How can a nanobody grip a surface where oily side chains lie among acidic ones and exposed backbone? Covering the nonpolar parts is favorable, but each polar group stripped of water needs a new partner. The target here is a TlpA family protein disulfide reductase from Thiofilum. All structures and outcomes below are computed, and no affinity has been measured.

Target: MIFLKHALYTLLLSLSLLSVALPSHAMTTMAGKPVKMEQLVGKGRWTAIEIWASTCSICRQTIHHLIEIDQRLPTIDVFGISIDDQAGKAEAQRFIQQHKMRFPNFLSNAAEVDAYLVKHADETFLGTPTLLLFSPQGKLVAVQPGPVTATELKDFIKTL

Starting nanobody: QVQLVESGGGLVQAGGSLRLSCAASGLISSIRSTGWFRQAPGKEREFVAAIYRRGATSYADSVKGRFTISRDNSKNTQYLQMNSLKPEDTAVYYCAASSRAFVLRPSDFDYWGQGTQVTVSS

The predicted pose of the binder on its target:
């Protein structure tokens, strides 16, 4: 009876250690609530989502394009996804505040973004910035590494 | 690094049809957009149609409903089916390709074919 109790505690501890390797890779709000890409898209509007990082110099130079999309194209929902991960959350929040990014932003990492793109777009994540365009029905229409202007996006959507 | 070769141009009567082909070779794995432009004598090169990596298509207003762009990835070839042709469709037609997804202007395209003449007689 005593050996059975010790074996149960050792088994529970070993299972606990295996399950303590919790995935911290899920996309979250800045407050830490889990969020899935499917919750952001397919709501009857075009959705532009930019993948960025606080350490990305090109992102810093070109984020004004995404802000312009949000301000000038009111029929398009705009979101940001930072790949700064939980360790870089403070830096991501400073970047958001510094650039006055008033659209919602979420926290993720490069591995999660790559896994999403491999599964849904059959391509690897090439780096930041990357813009994802979703149709009003939630279909991923385009993946564009590099910055995208408001004019480019407006004109592209208009010709579809 | 990417070569584009057009074919299928020629002389056709108004109301007729032609199918243009554009065969791509070289380092084509980076291409996100392919399309067609046309240039009539004395005019600027104008957008006709494009097809994007994920299958979306776009058309100039002047050709919507008459022209169809399509792609056969097994042959690295894209097609422009041109129906109900009009004399104003007379031009040199150019195949173009880009590594970018959001492209419409000639300056957005990195690679160009030599062009194929389409002449529509009245």
């Amino acid at each position: 009876m005593i050996f059975l109790k010790h074996a149960l505690y050792t088994l529970l501890l070993s299972l606990s250690l295996l399950s303590v390797a919790l995935p911290s890779h899920a996309m979250t709000t800045m407050a830490g609530k889990p969020v899935k890409m499917e919750q952001l898209v397919g709501k009857g509007r075009w959705t532009a989502i930019e993948i960025w990082a606080s350490t990305c110099s090109i992102c810093r130079q070109t984020i004004h394009h995404l802000i312009e999309i949000d301000q000038r194209l009111p029929t398009i929902d705009v979101f940001g996804i930072s790949i700064d991960d939980q360790a870089g959350k403070a830096e991501a929040q400073r970047f958001i505040q510094q650039h006055k990014m008033r659209f919602p932003n979420f926290l993720s990492n490069a591995a999660e973004v790559d896994a999403y793109l491999v599964k849904h777009a059959d391509e690897t994540f090439l780096g930041t910035p990357t813009l994802l365009l979703f149709s009003p029905q939630g279909k991923l229409v385009a993946v564009q590494p590099g910055p995208v202007t408001a004019t480019e996006l407006k004109d592209f959507i208009k010709t579809l | 690094q990417v070569q584009l070769v057009e074919s299928g141009g020629g002389l056709v009567q108004a109301g007729g049809s032609l199918r243009l082909s554009c065969a791509a070779s070289g380092l084509i794995s980076s291409i996100r957009s392919t399309g067609w432009f046309r240039q009539a004598p004395g005019k600027e090169r104008e957008f006709v149609a494009a097809i994007y990596r994920r299958g979306a298509t776009s058309y100039a207003d002047s050709v919507k409903g008459r022209f169809t762009i399509s792609r056969d990835n097994s042959k690295n070839t894209q097609y422009l089916q041109m129906n109900s042709l009009k004399p104003e469709d007379t031009a040199v037609y150019y195949c173009a390709a880009s590594s970018r997804a959001f492209v419409l202007r000639p300056s957005d395209f990195d690679y160009w074919g030599q062009g194929t003449q389409v002449t529509v007689s009245s």

Numbering runs sequentially along each chain, without an antibody scheme, and all mutations are in the binder. At the start, CDR1 and CDR2 meet the target around E123 and the L140–V143 stretch, while CDR3 reaches Q144 and the helix carrying E152, D155, F156 and T159.

## Variant 1

Problem: What does R32A+L104Y, in CDR1 and CDR3, do to the starting design?

Solution: Predicted affinity falls sharply. R32 had formed a salt bridge with target E123, which alanine cannot do, and L104 had rested against target D155 and T159. No reliable pose emerges, so the new contacts are unknown.

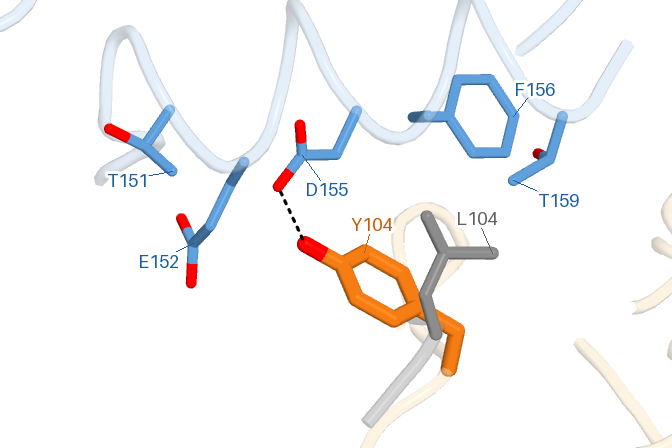
L104Y near target D155, F156 and T159, with the old side chain gray, the new one orange and target residues blue. Only one of the repeated predictions is pictured each time, with dashes for its possible hydrogen bonds; the text goes by what most predictions agree on, which may be fewer bonds.

## Variant 2

Problem: How does R32K+R54G, in CDR1 and CDR2, compare with the start?

Solution: It scores far below, again without a trustworthy pose. Lysine keeps the charge at 32, but glycine removes the side chain that hydrogen-bonded to the target backbone at H120, A121 and L140. Either mutation could be responsible.

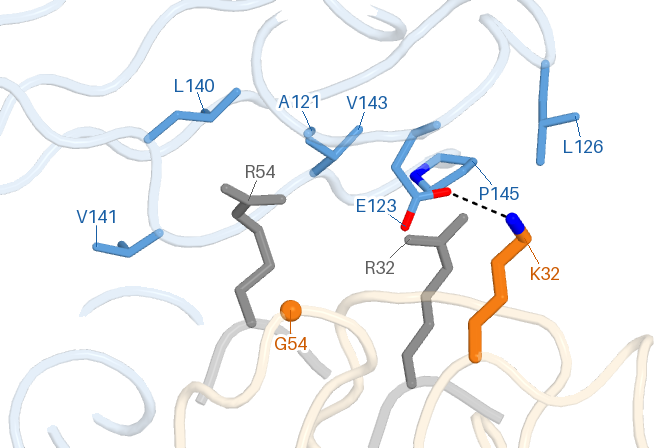
R32K+R54G near target A121, E123, L140 and V141.

## Variant 3

Problem: What follows from L104S alone, in CDR3?

Solution: Predicted binding is improved. Serine only grazes target D155 and T159, where leucine leaned on both, but binder R105 gains a salt bridge with D155 and binder Y52 reaches target L160. Less bulk beside this polar spot may let other residues settle. L104S is carried forward.

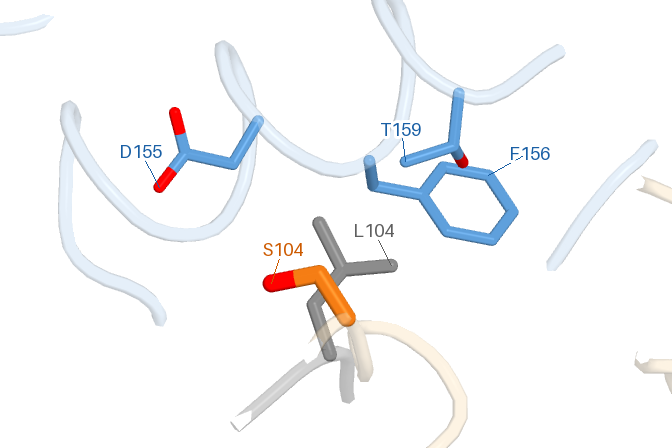
L104S beside target D155, F156 and T159.

## Variant 4

Problem: Is the best design so far helped by R53S+R54T in CDR2, with S104A?

Solution: The combination is predicted to be strongly deleterious. R53 had been pairing with target E123, and serine gives up that salt bridge. T54 hydrogen-bonds to the backbone of target V141 and A104 touches target D155, but Y52 loses target L160. The missing charge pair is one plausible cost.

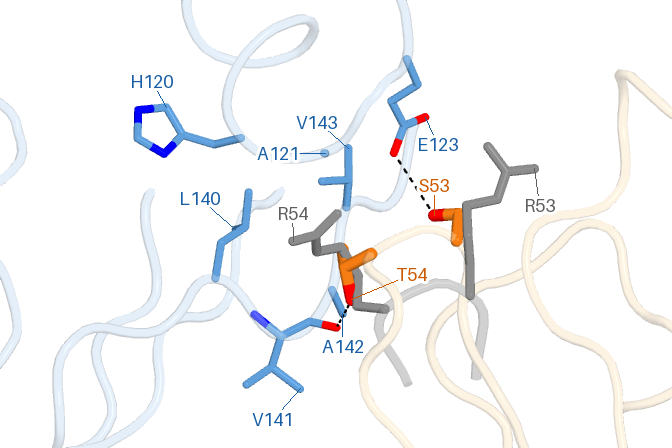
R53S+R54T near target A121, E123, V141 and A142.

## Variant 5

Problem: What happens with S99T+S104D, both in CDR3?

Solution: Predicted binding is greatly reduced. Position 99 loses its faint contact with target Q144. Aspartate at 104 puts a negative charge next to target D155, making repulsion the likelier explanation.

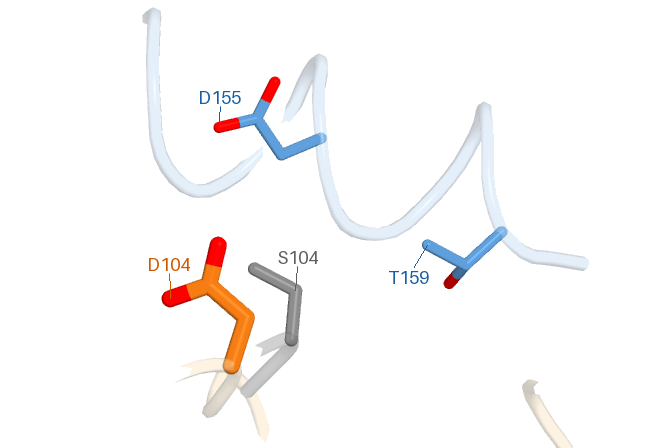
S104D beside target D155 and T159.

## Variant 6

Problem: How does S58Y+V103I+S104T, spanning CDR2 and CDR3, fare?

Solution: It scores far below the best design so far. S58 had touched target T159, while V103 and S104 skimmed the same helix. All the replacements are larger, so crowding is possible, but the pose is too uncertain to tell.

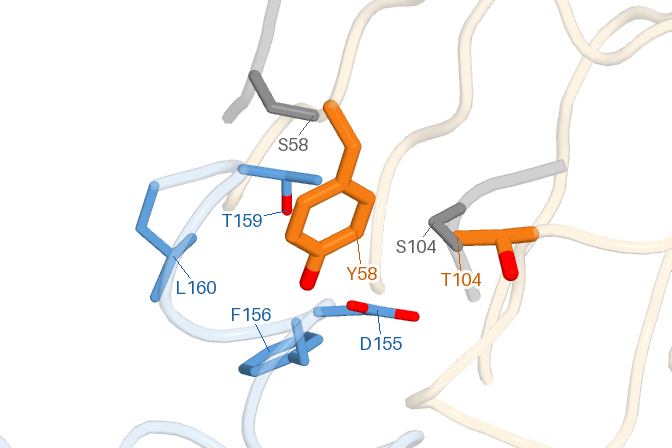
S58Y+S104T near target D155, F156, T159 and L160.

## Variant 7

Problem: What is the effect of R53G+S104K, in CDR2 and CDR3?

Solution: Predicted affinity falls steeply. Glycine abandons the salt bridge to target E123. K104 lies against target T159 without pairing with D155, so the added charge apparently offers little in return.

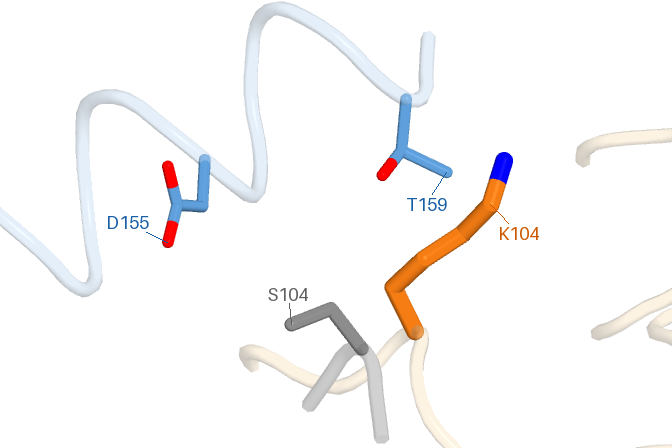
S104K beside target D155 and T159.

## Variant 8

Problem: Does the interface tolerate S58D in CDR2 with F102V in CDR3?

Solution: The pair is predicted to be highly deleterious, and no dependable pose is found. F102 had covered a hydrophobic patch including target L131, L133, V148, L153 and F156. Valine may be too short for it, although the new charge at 58, formerly next to target T159, could also matter.

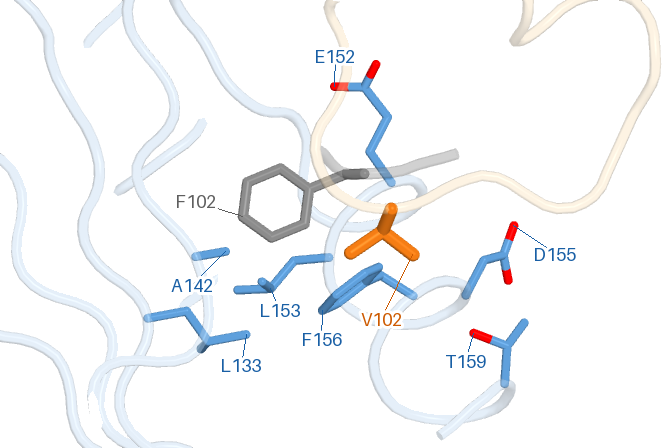
F102V, with the variant laid onto the earlier design's pose, near target L133, A142, L153 and F156.

## Variant 9

Problem: Where does R53L in CDR2, with A101S+R105Y in CDR3, rank?

Solution: It scores well below the best design so far. S101 adds a hydrogen bond to the backbone of target V143, and Y105 hydrogen-bonds to target D155. However, the salt bridges from 53 to target E123 and from 105 to D155 disappear, as does R54's bond to target L140. The new bonds seem insufficient compensation.

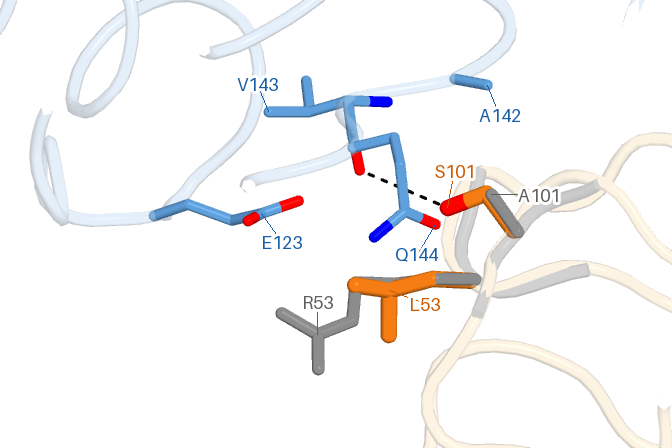
R53L+A101S near target E123, V143 and Q144.

## Variant 10

Problem: What comes of R54L+A56D, both in CDR2?

Solution: Predicted affinity rises. Leucine gives up arginine's backbone hydrogen bonds but nestles against target A121, L140, V141 and A142, a largely nonpolar group. Position 56, previously in marginal contact, now forms a salt bridge with target K139. Both changes look complementary, and neither can be credited alone. Both are kept.

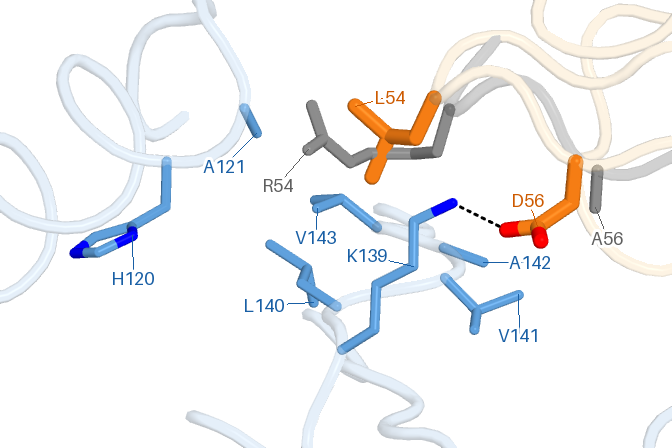
R54L+A56D near target A121, K139, L140 and V141.

## Variant 11

Problem: How does the design respond to R53K in CDR2, with F102L+R105K in CDR3?

Solution: The set is predicted to be beneficial. K53 preserves the salt bridge to target E123 and adds a hydrogen bond to the backbone of D122. L102 covers less than phenylalanine but retains target V148 and F156, and its backbone bonds to Q144. L54 gains a backbone bond to target K139, while K105 lets go of D155. The added hydrogen bonds may outweigh the losses. All three mutations are carried forward.

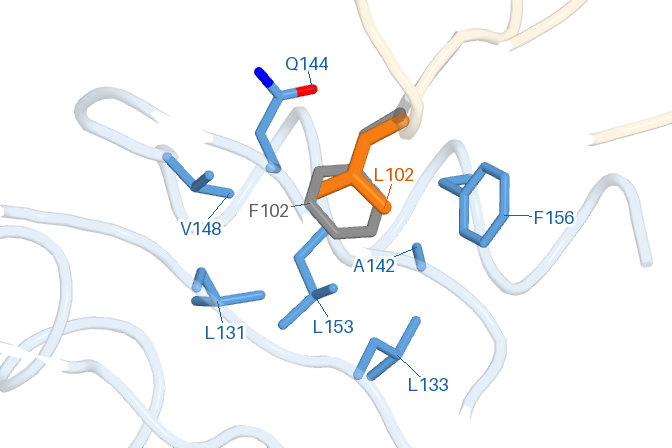
F102L among target L131, L133, Q144, V148 and F156.

## Variant 12

Problem: What does R100G alone do in CDR3?

Solution: Predicted binding is essentially unchanged. The salt bridge to target E152 goes, along with most contact with Q144 and L102's backbone bond to it. These interactions may contribute little overall, or be offset in ways the contacts do not show. R100 stays.

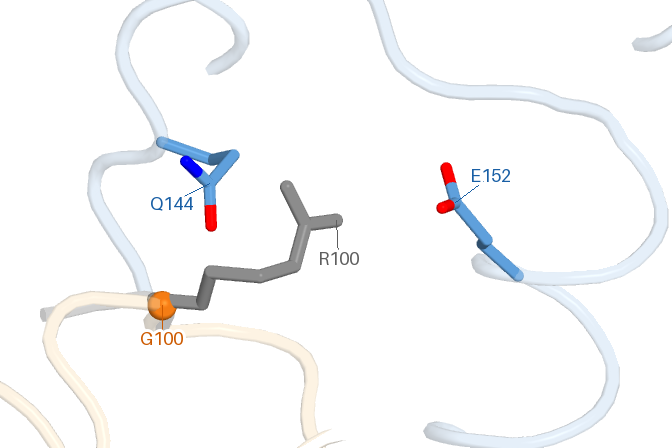
R100G near target Q144 and E152.

## Variant 13

Problem: What results from Y52F+S58N in CDR2, with R100K?

Solution: Predicted affinity falls a long way. F52 keeps target F156 but loses L160, N58 adds a hydrogen bond to the backbone of target T159, and K100 does not pair with target E152. L54 also loses its bond to target K139. Since R100G was neutral, the CDR2 mutations are the stronger suspects.

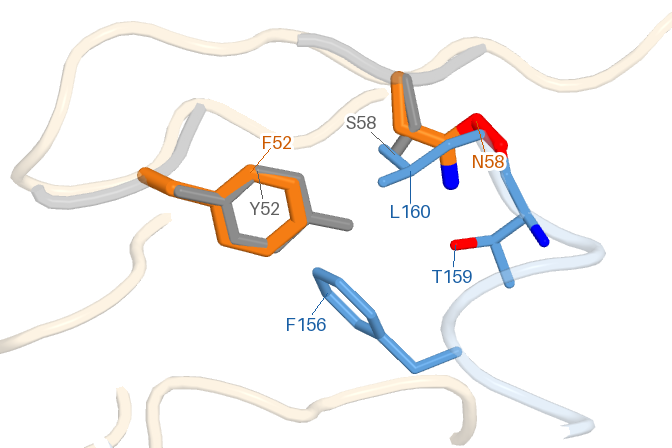
Y52F+S58N near target F156, T159 and L160.

## Variant 14

Problem: How does R32D in CDR1, with R100Y+A101V in CDR3, perform?

Solution: It scores far below the best design so far. Y100 hydrogen-bonds to target E152, and V101 keeps alanine's contacts. D32, however, turns attraction to target E123 into probable repulsion, and K53 and L54 lose their bonds to the target's D122 and K139.

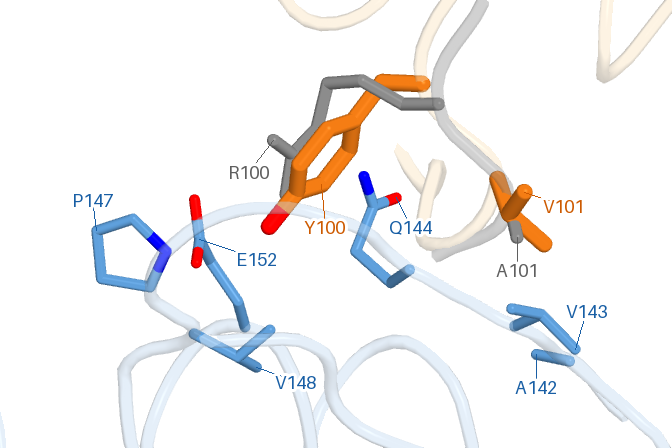
R100Y+A101V near target A142, Q144 and E152.

## Variant 15

Problem: What about R32M+K53N, in CDR1 and CDR2?

Solution: Predicted binding is greatly reduced. M32 still touches target P145 and N53 hydrogen-bonds to target E123, but neither can form a salt bridge. Leaving E123 without its positive partners probably explains much of the drop.

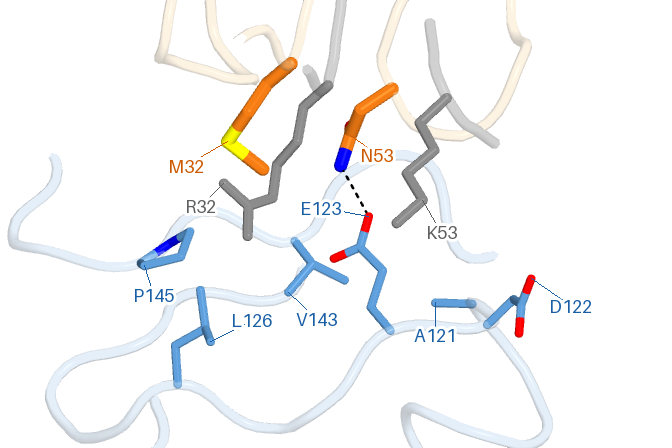
R32M+K53N near target D122, E123 and P145.

## The resulting design

The best overall is variant 11, carrying R53K+R54L+A56D+F102L+S104S's predecessor change L104S, together with R105K. It scores far above the start, and its modelled interface is confident.

Final nanobody: QVQLVESGGGLVQAGGSLRLSCAASGLISSIRSTGWFRQAPGKEREFVAAIYKLGDTSYADSVKGRFTISRDNSKNTQYLQMNSLKPEDTAVYYCAASSRALVSKPSDFDYWGQGTQVTVSS

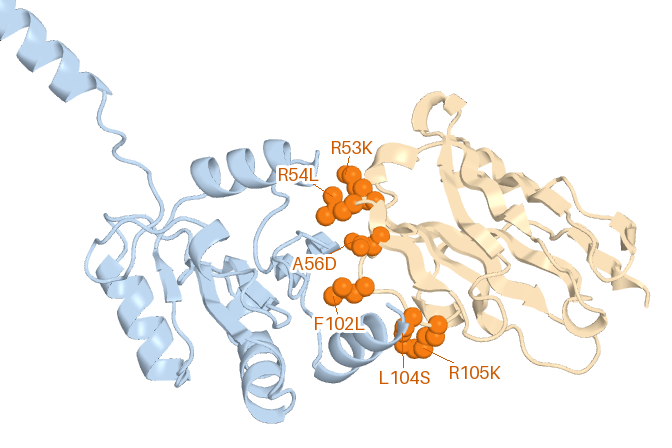
The whole final complex, with the target pale blue, the binder pale orange and side chains that differ from the start as orange spheres.

## What this target wants

The predictions favor positive side chains at binder 32 and 53, facing target E123. Every variant removing either charge scores far lower, though always alongside other mutations. Charge alone may not suffice, since R32K also appears in a failing pair.

They also favor leucine at 54 against target A121 and L140–A142, together with aspartate at 56 facing K139. Position 102 suits a sizeable hydrophobic side chain, leucine or phenylalanine, against target V148 and F156, while the backbone at 101 and 102 bonds to Q144. Y52 and S58 cover the end of the target helix and are best left in place.

Serine is favored over leucine at 104, the only improvement traced to a single mutation. The salt bridges from 100 and 105 appear dispensable. The predictions argue against placing acids beside target E123 or D155 and, less certainly, against enlarging 58 or shrinking 102 to valine.